# Side-chain preferences of a minibinder against a PemK/MazF family toxin

The starting design is a 69-residue minibinder that sits against its target through a long first helix and a short strand. The target is a type II toxin-antitoxin system toxin of the PemK/MazF family, from a Verrucomicrobiota bacterium.

Target sequence: MTVRQWDIWKTRPAGIQKEHWFVILSGAERLQSSSHVQINGLACFTLRGMPRSTDVRLDAADGFPAPTVCQCDLVYFLEKSQLHSHLGMVSYKRQQAIKRALIQLFRLVPG

Starting design: SYSEEELLEIFLEFINYLMDNKIPKNSPEVEEVVKEKGIPESVYEAFKSGKMKIYDKKNGKKSLDEEDQ

Backbone model:
């Protein structure tokens, strides 16, 4: 099973009741490493109400059948071995939107 | 200066290093890691501010369970 940056996979992190979709943020070095079992991801949720300024909308181009948001301000540690149900890959347009949201977070912090 | 992709990689590798070495996020050792690895000030300030939050197994259930309201 090959996991790639910007993939969308389903998993249930330790201590979480339900499985959720996650955008994979980790690069190839960590993803291919046998010595690092944890990787980084961003959780996706069904769009409800007004998205926050750092949320990124995902849709059918990314593999989602319904309106979805990727929450960019909370980074999860995920286990590679627990990933299943590959949904798709975040489209290039949405990859750029996620990167922009992350850099906005950095620049909004004083000093 | 760093590109957006470089800042993302630096941030992710920073939090991964802390986790891999079991360094608590509010430990004085964190500042030593920042100095040793040359972590950009903007990345370290983002980490300290909590605006870009890190899932903690003790608190992560609350964040994800908000979807189920």
């Amino acid at each position: 099973m090959t996991v790639r940056q910007w993939d969308i996979w389903k998993t249930r992190p330790a201590g979480i009741q339900k499985e959720h979709w996650f955008v994979i943020l980790s690069g190839a070095e960590r993803l291919q490493s046998s010595s690092h079992v944890q990787i980084n991801g961003l959780a996706c949720f069904t769009l409800r109400g007004m998205p926050r300024s750092t949320d990124v909308r995902l849709d059918a181009a990314d593999g989602f059948p319904a309106p979805t948001v990727c929450q960019c301000d909370l980074v999860y540690f995920l286990e590679k071995s627990q990933l299943h149900s590959h949904l798709g890959m975040v489209s290039y347009k949405r990859q750029q939107a996620i990167k922009r949201a992350l850099i906005q977070l950095f620049r909004l912090v004083p000093g | 200066s760093y590109s957006e992709e470089e800042l993302l990689e630096i941030f992710l590798e920073f939090i991964n290093y802390l986790m891999d070495n079991k360094i608590p996020k509010n430990s004085p050792e964190v500042e030593e890691v920042v100095k040793e690895k040359g972590i950009p000030e903007s990345v370290y300030e983002a980490f300290k501010s909590g605006k870009m939050k890190i899932y903690d197994k003790k608190n992560g259930k609350k964040s994800l369970d908000e979807e189920d309201q």

Every structure and outcome here is computed, and no binding has been measured.

The binder's first helix lays Leu8, Phe11 and Ile15 against the target's Leu102, Phe106 and Phe77, respectively, while its acidic side chains pair with the target's Lys99 and Arg30. The binder's strand, Lys53 to Tyr55, forms backbone hydrogen bonds with the target's Asp73 and Val75. Each design is built on, and compared with, the best one so far, called the current lead.

## 1. L64V

The binder's Leu64, in the C-terminal loop, rests against the target's Ile16, His20, Phe45 and Tyr76. The L64V variant's predicted affinity is maintained, and the starting design remains the current lead. Valine reaches the same residues, which suggests that this largely hydrophobic patch accepts a shorter aliphatic side chain.

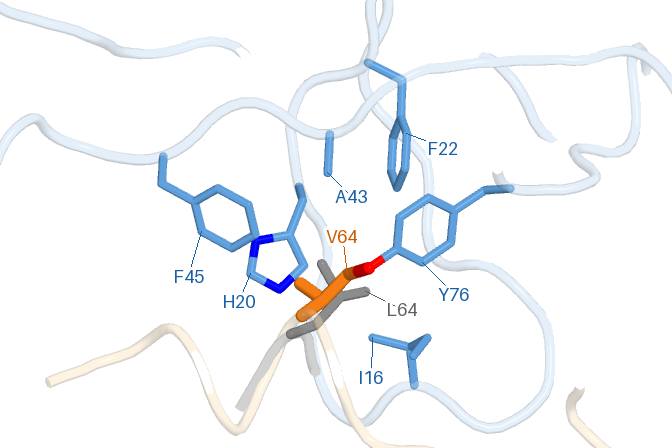
L64V near the target's Ile16, His20, Phe45 and Tyr76, with the old side chain gray, the new one orange and target residues blue. Dashes in these pictures mark polar contacts in a single prediction; the text counts only contacts that most of the models share.

## 2. A46G/M52F/K58A

The binder's Ala46, in the third helix, touches the target's Phe106. Met52, just before the strand, lies against the target's Val75, Leu102, Leu105 and Phe106, while loop residue Lys58 has no lasting contact. The binder with A46G/M52F/K58A is predicted to be a stronger hit and becomes the current lead.

Phe52 meets only the target's Phe106, Gly46 merely grazes the surface, and Ala58 stays free. The binder's Leu8 and Phe11 now reach the target's Leu108, and its Leu7 reaches Pro110. Aromatic pairing and the room left by glycine may seat the first helix better, though the mutations cannot be credited separately.

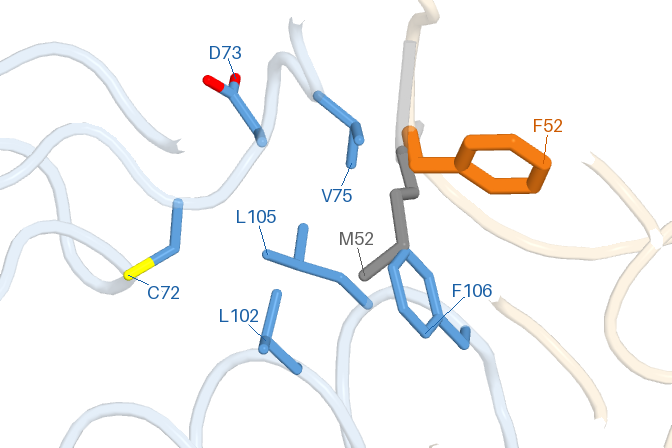
M52F among the target's Val75, Leu102, Leu105 and Phe106.

## 3. L12V/N16M/K51Q

In the binder's first helix, Leu12 contacts the target's Phe106, and Asn16 lies against its Arg30 and hydrogen-bonds to its Asn40. Loop residue Lys51 bonds through its backbone to the target's Leu105, near the like-charged Arg107. By the model's reckoning, L12V/N16M/K51Q is a weaker binder than the current lead and is set aside.

Val12 trades the target's Phe106 for Asn40, and Met16 spreads over more surface but forfeits the hydrogen bond. Gln51 keeps its backbone bond, while the binder's Tyr55 loses one to the target's Phe77. These losses plausibly outweigh any relief of charge repulsion.

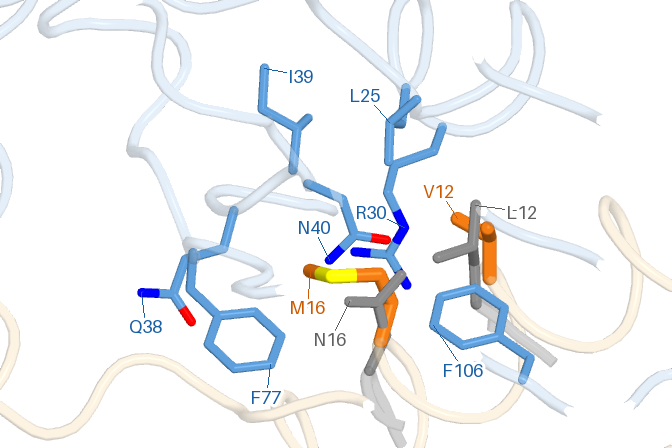
N16M and L12V near the target's Arg30, Asn40, Phe77 and Phe106.

## 4. E4Q/E5L

At the start of the first helix, the binder's Glu4 touches the target's Ile103 and Pro110, and Glu5 forms a salt bridge with its Lys99. E4Q/E5L is predicted to spare affinity and is not retained. Gln4 adds a hydrogen bond to the backbone of the target's Leu108, and Leu5 keeps only a nonpolar contact with Lys99. The salt bridge may be worth little, or the new bond may offset its loss.

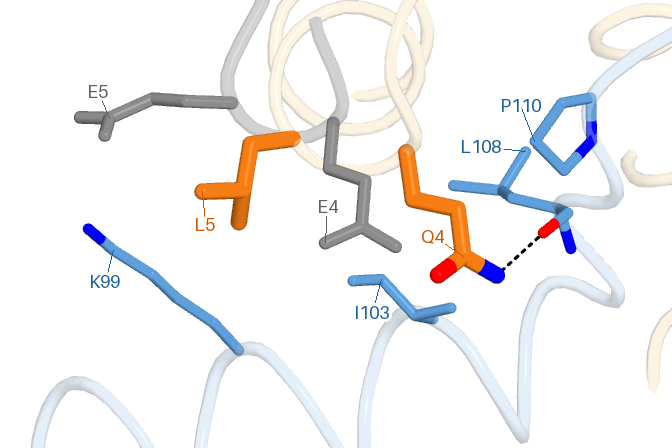
E4Q and E5L beside the target's Lys99, Ile103, Leu108 and Pro110.

## 5. E67L

Glu67, near the binder's C terminus, leans on the target's Phe45. The E67L variant's predicted affinity increases, making it the current lead. Leu67 holds no consistent contact, although the distant binder residue Leu8 picks up the target's Ile103. The local contacts do not explain the gain.

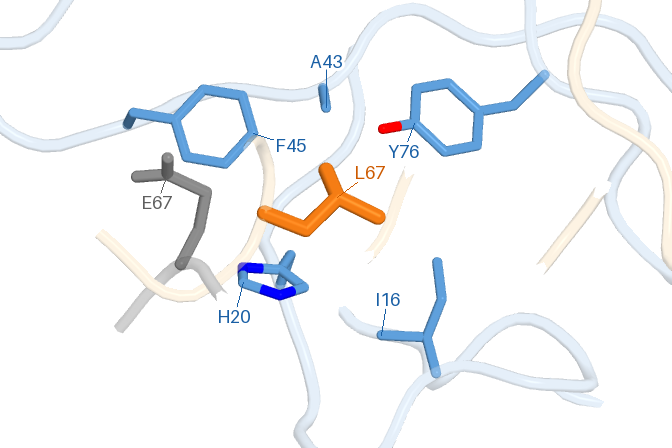
E67L, with the old binder overlaid on the new pose, and the target's Ile16, His20, Phe45 and Tyr76.

## 6. S42A/G46A/L67I

In the third helix, the binder's Ser42 brushes the target's Arg107 and Leu108, and Gly46 brushes its Phe106 and Arg107. Leu67 is free. The binder with S42A/G46A/L67I is modelled as a weaker hit than the current lead, which stands.

Ala46 presses on the target's Leu108, while Ala42 makes only glancing contact and Ile67 nothing steady. The backbone bonds from the binder's Lys51 and Tyr55 to the target's Leu105 and Phe77 disappear. The restored methyl group at position 46 may displace the binder, but this design does not isolate it.

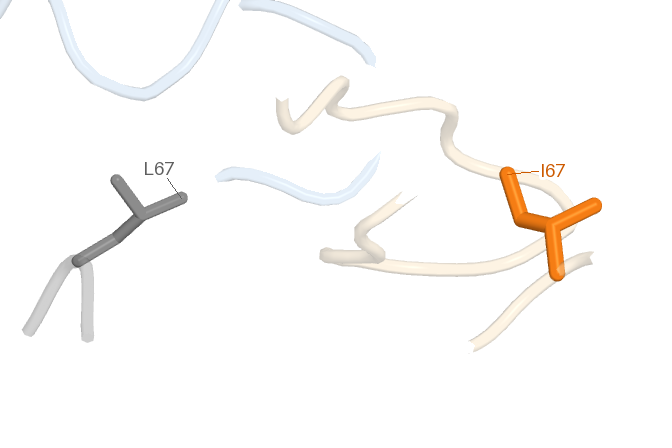
L67I, with the old binder overlaid on the new pose and no target residue near enough to draw.

## 7. S49T

The binder's Ser49, in the third helix, only skims the target's Arg107. By the model's reckoning, S49T binds as well as the current lead, and it is not adopted. Thr49 hydrogen-bonds to that arginine, but an exposed polar contact competes with water and probably adds little.

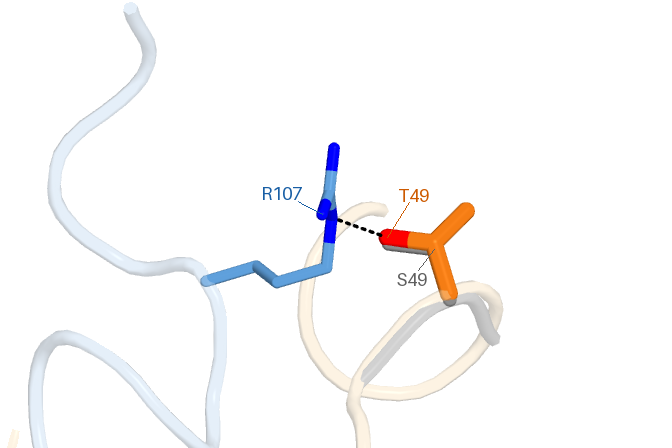
S49T beside the target's Arg107.

## 8. D68E

Asp68, in the binder's tail, has no persistent partner in the current lead. The D68E mutation is expected to spare affinity and is not kept. Glu68 is equally unengaged, so lengthening the acid probably changes little at the interface.

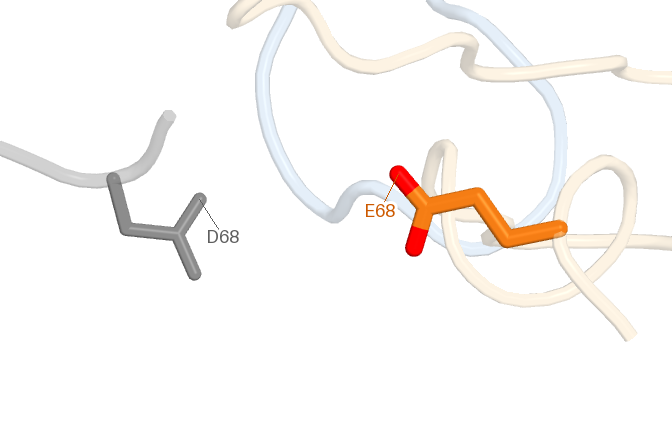
D68E, with the old binder overlaid on the new pose and no target residue within drawing range.

## 9. K51W/I54H

The binder's Lys51 makes its backbone bond to the target's Leu105, and Ile54, in the strand, rests on the target's Phe77. The K51W/I54H variant's predicted affinity falls sharply, and it is discarded.

The pose shifts, bringing both new rings against the target's Phe106. The bond to Leu105 is gone, and the binder's Leu8 leaves the target's Lys99, Ile103 and Phe106. Either the bulk of tryptophan or a polar histidine in a hydrophobic position could have unseated the binder.

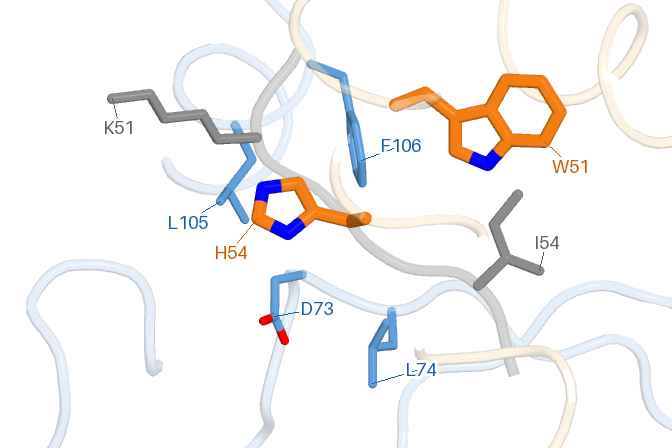
I54H and K51W, with the old binder overlaid on the new pose, near the target's Asp73, Leu74, Leu105 and Phe106.

## 10. G50A/E66S/D68S

The binder's loop residue Gly50 grazes the target's Leu105, Phe106 and Arg107, while Glu66 and Asp68 in the tail are unengaged. The binder with G50A/E66S/D68S is computed to be comparable to the current lead and does not replace it. Ala50 settles against the target's Phe106, and both serines stay free. There seems to be room for a methyl group here and little need for these tail charges.

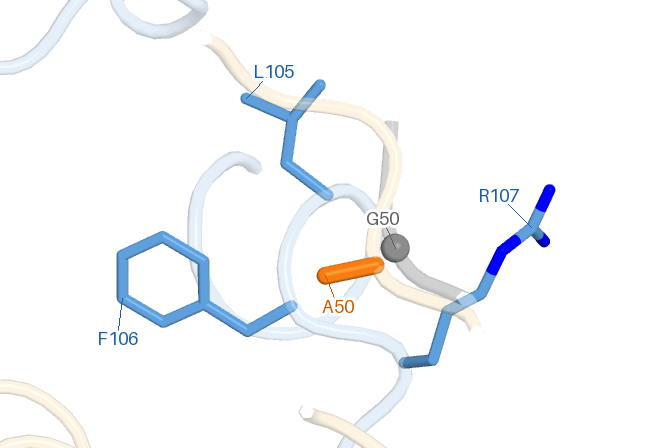
G50A next to the target's Leu105, Phe106 and Arg107.

## 11. F52M/D56E

The binder's Phe52 lies against the target's Phe106, and Asp56, just past the strand, lightly touches its Phe77. By the model's reckoning, F52M/D56E is a far weaker binder than the current lead and is dropped.

Met52 spreads over the target's Asp73, Val75, Leu102 and Phe106, but Glu56 detaches and the pose shifts. The binder's Leu8 loses the target's Lys99 and Ile103, and its Phe11 loses Leu108. A rigid ring at position 52 may hold the pose better than flexible methionine, although D56E could also be responsible.

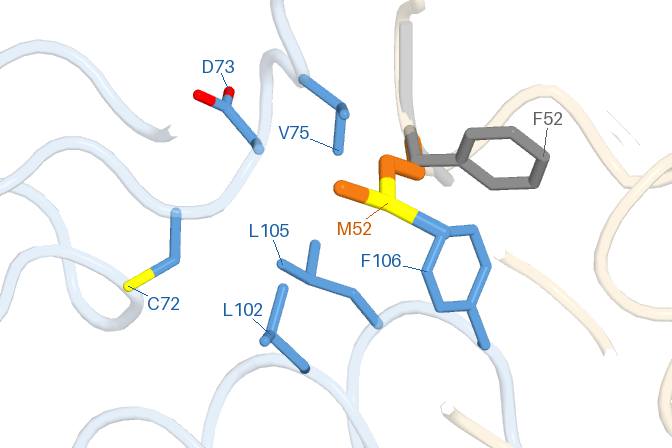
F52M among the target's Asp73, Val75, Leu102 and Phe106.

## 12. L8K/E13K

In the first helix, the binder's Leu8 nestles among the target's Lys99, Leu102, Ile103, Phe106 and Leu108, and Glu13 forms a salt bridge with its Arg30. L8K/E13K is predicted to compromise affinity severely and is not carried forward.

Lys8 retains only the target's Lys99 and Leu102, and Lys13 loses the bridge, just brushing the target's Glu29. Both mutations introduce positive charge where a basic target residue lies close, and one also disrupts hydrophobic packing, so either could account for the decline.

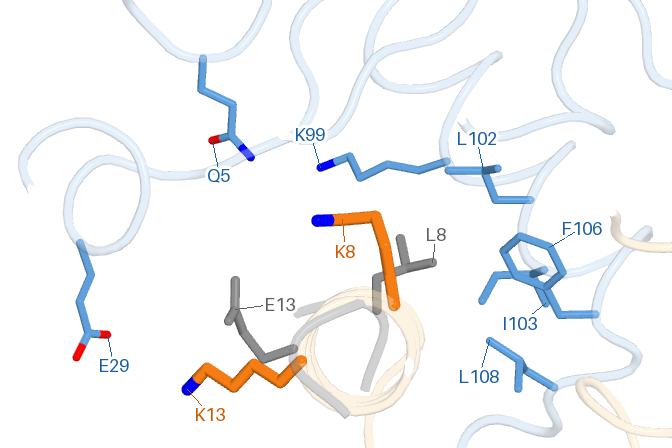
L8K and E13K near the target's Glu29, Lys99, Leu102, Ile103 and Phe106.

## 13. S49T/K57P

The binder's Ser49 skims the target's Arg107, and Lys57, in the loop after the strand, touches its Ala14. The S49T/K57P variant's predicted affinity is maintained, leaving the current lead in place. Thr49 forms no hydrogen bond this time, and Pro57 contacts the target's Ala14 and Phe77. The loop apparently tolerates proline's constrained backbone and can do without the charge.

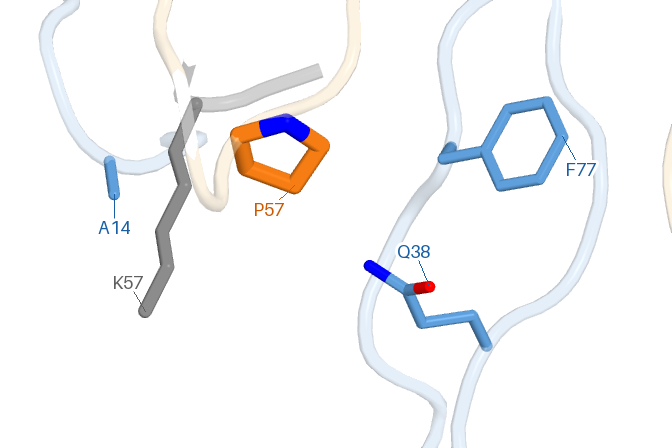
K57P with the target's Ala14, Gln38 and Phe77.

## 14. F11W

Phe11, in the binder's first helix, sits against the target's Phe106 and Leu108. The binder with F11W is predicted to be a weaker hit than the current lead and is set aside. Trp11 keeps both partners, but the binder's Leu8 loses the target's Lys99 and Ile103, and its Leu12 loses Phe106. The larger indole probably props the helix away from the surface.

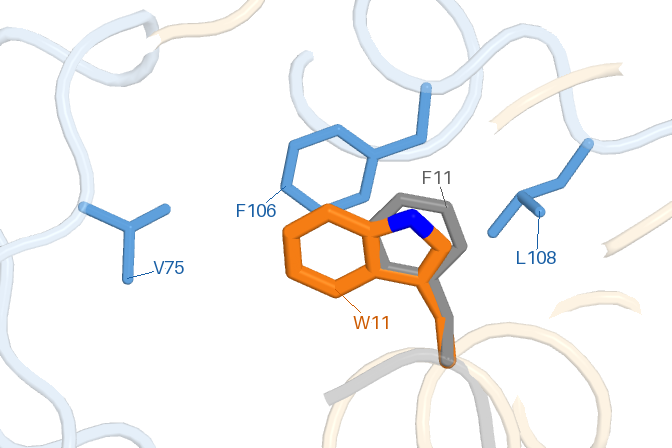
F11W against the target's Val75, Phe106 and Leu108.

## 15. L8F/E9G

The binder's Leu8 occupies the hydrophobic site around the target's Leu102, Ile103 and Phe106, and its neighbor Glu9 only grazes the target's Gly27. By the model's reckoning, L8F/E9G binds far more weakly than the current lead, which is kept.

Phe8 reaches the target's Trp6 and Leu25, leaving Ile103, Phe106 and Leu108, and Gly9 has no steady contact. Farther along the helix, the binder's Leu12, Glu13 and Ile15 lose the target's Phe106, Arg30 and Phe77, respectively. The ring may fit poorly, and glycine may also destabilize the helix.

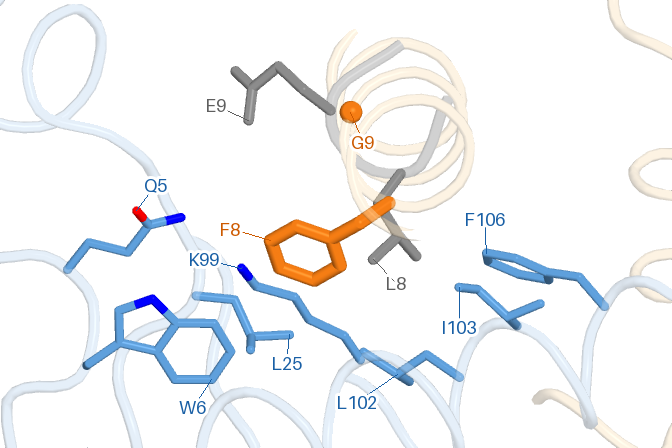
L8F and E9G near the target's Trp6, Leu25, Lys99 and Leu102.

## 16. D20L/L67V

Late in the first helix, the binder's Asp20 forms a salt bridge with the target's Arg30 and a hydrogen bond with its His36. Leu67 remains free. D20L/L67V is predicted to spare affinity and is not retained. Leu20 makes only faint contact with the target's Arg30 and Gln38, and Val67 stays unengaged. The lost polar bonds seem dispensable, perhaps because the binder's Glu13 also pairs with that arginine.

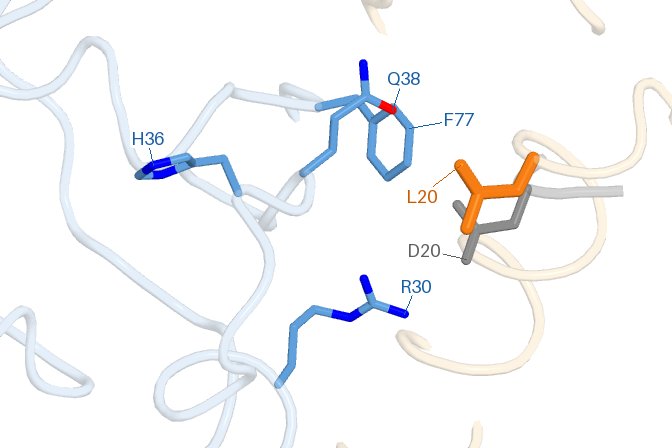
D20L near the target's Arg30, His36 and Gln38.

## 17. M19S/S42A

The binder's Met19, in the first helix, rests on the target's Phe77, and Ser42 brushes its Arg107 and Leu108. The M19S/S42A variant's predicted affinity increases, and it becomes the current lead.

Ser19 keeps the target's Phe77 and adds a hydrogen bond to its Gln38, while Ala42 remains marginal. A small hydroxyl plausibly suits this boundary between aromatic and polar surface, though neither mutation is tested alone. S42A also appears in design 6, so it does not ensure a gain.

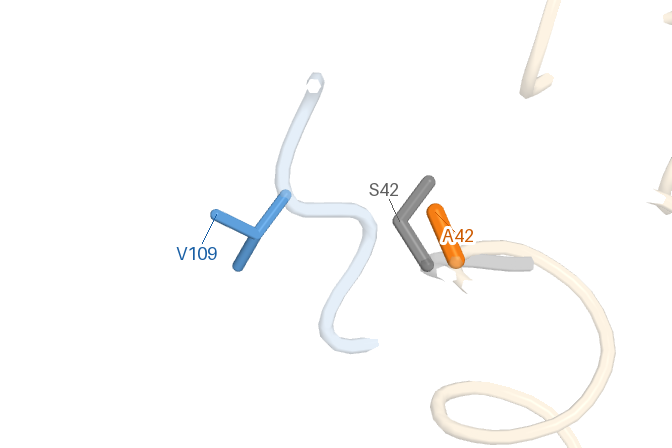
S42A beside the target's Val109.

## 18. S49T

In the current lead, the binder's Ser49 makes a backbone hydrogen bond to the target's Arg107. The binder with S49T is modelled as a comparable hit and is not adopted. Thr49 only skims the arginine. Since the outcome is similar whether threonine gains or loses a bond here, the contact probably matters little.

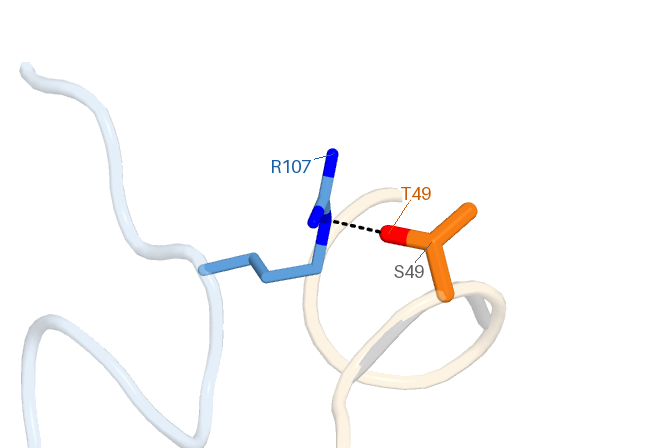
S49T next to the target's Arg107.

## What the target wants from a binder

The best design overall is design 17, which carries M19S/S42A/A46G/M52F/K58A/E67L. It is predicted to bind far better than the starting design, and its interface is modelled with confidence.

Final design: SYSEEELLEIFLEFINYLSDNKIPKNSPEVEEVVKEKGIPEAVYEGFKSGKFKIYDKANGKKSLDELDQ

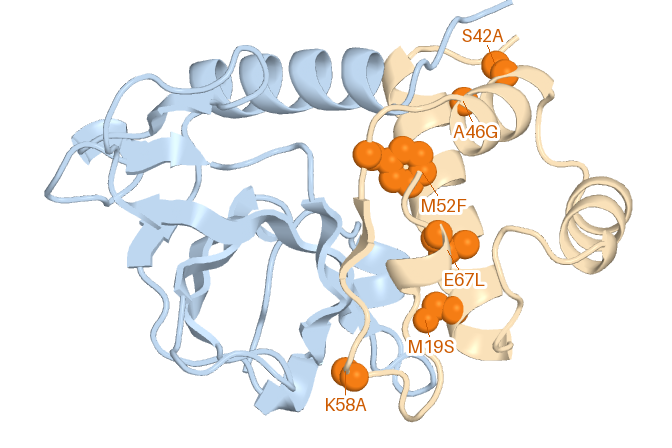
The final complex, with the target pale blue, the binder pale orange and side chains that differ from the start as orange spheres.

The predictions favor a closely fitted hydrophobic face against the target's Leu102, Phe106 and Leu108, supplied by the binder's Leu8, Phe11, Leu12 and Phe52, with a small glycine nearby at position 46. They also favor a strand, binder residues 53 to 55, bonded to the backbone of the target's Asp73, Val75 and Phe77, with aliphatic Ile15 and Ile54 covering the Phe77 ring. On the polar side, the favored arrangement sets the binder's Glu13 against the target's Arg30, Asn16 against Asn40, and Ser19 against Gln38. Most of these preferences are inferred from combined mutations.

Binder positions 4, 5, 20, 49, 50, 57, 64, 66 and 68 tolerate the substitutions tried, and the predicted gain from E67L has no clear explanation. The predictions disfavor tryptophan at position 11, as well as designs that place a charge or a ring at position 8, positive charge opposite the target's Arg30, or bulky and polar rings at positions 51 and 54. New contacts appear to be a poor exchange when they disturb the seating of the first helix or the backbone bonds in and beside the strand.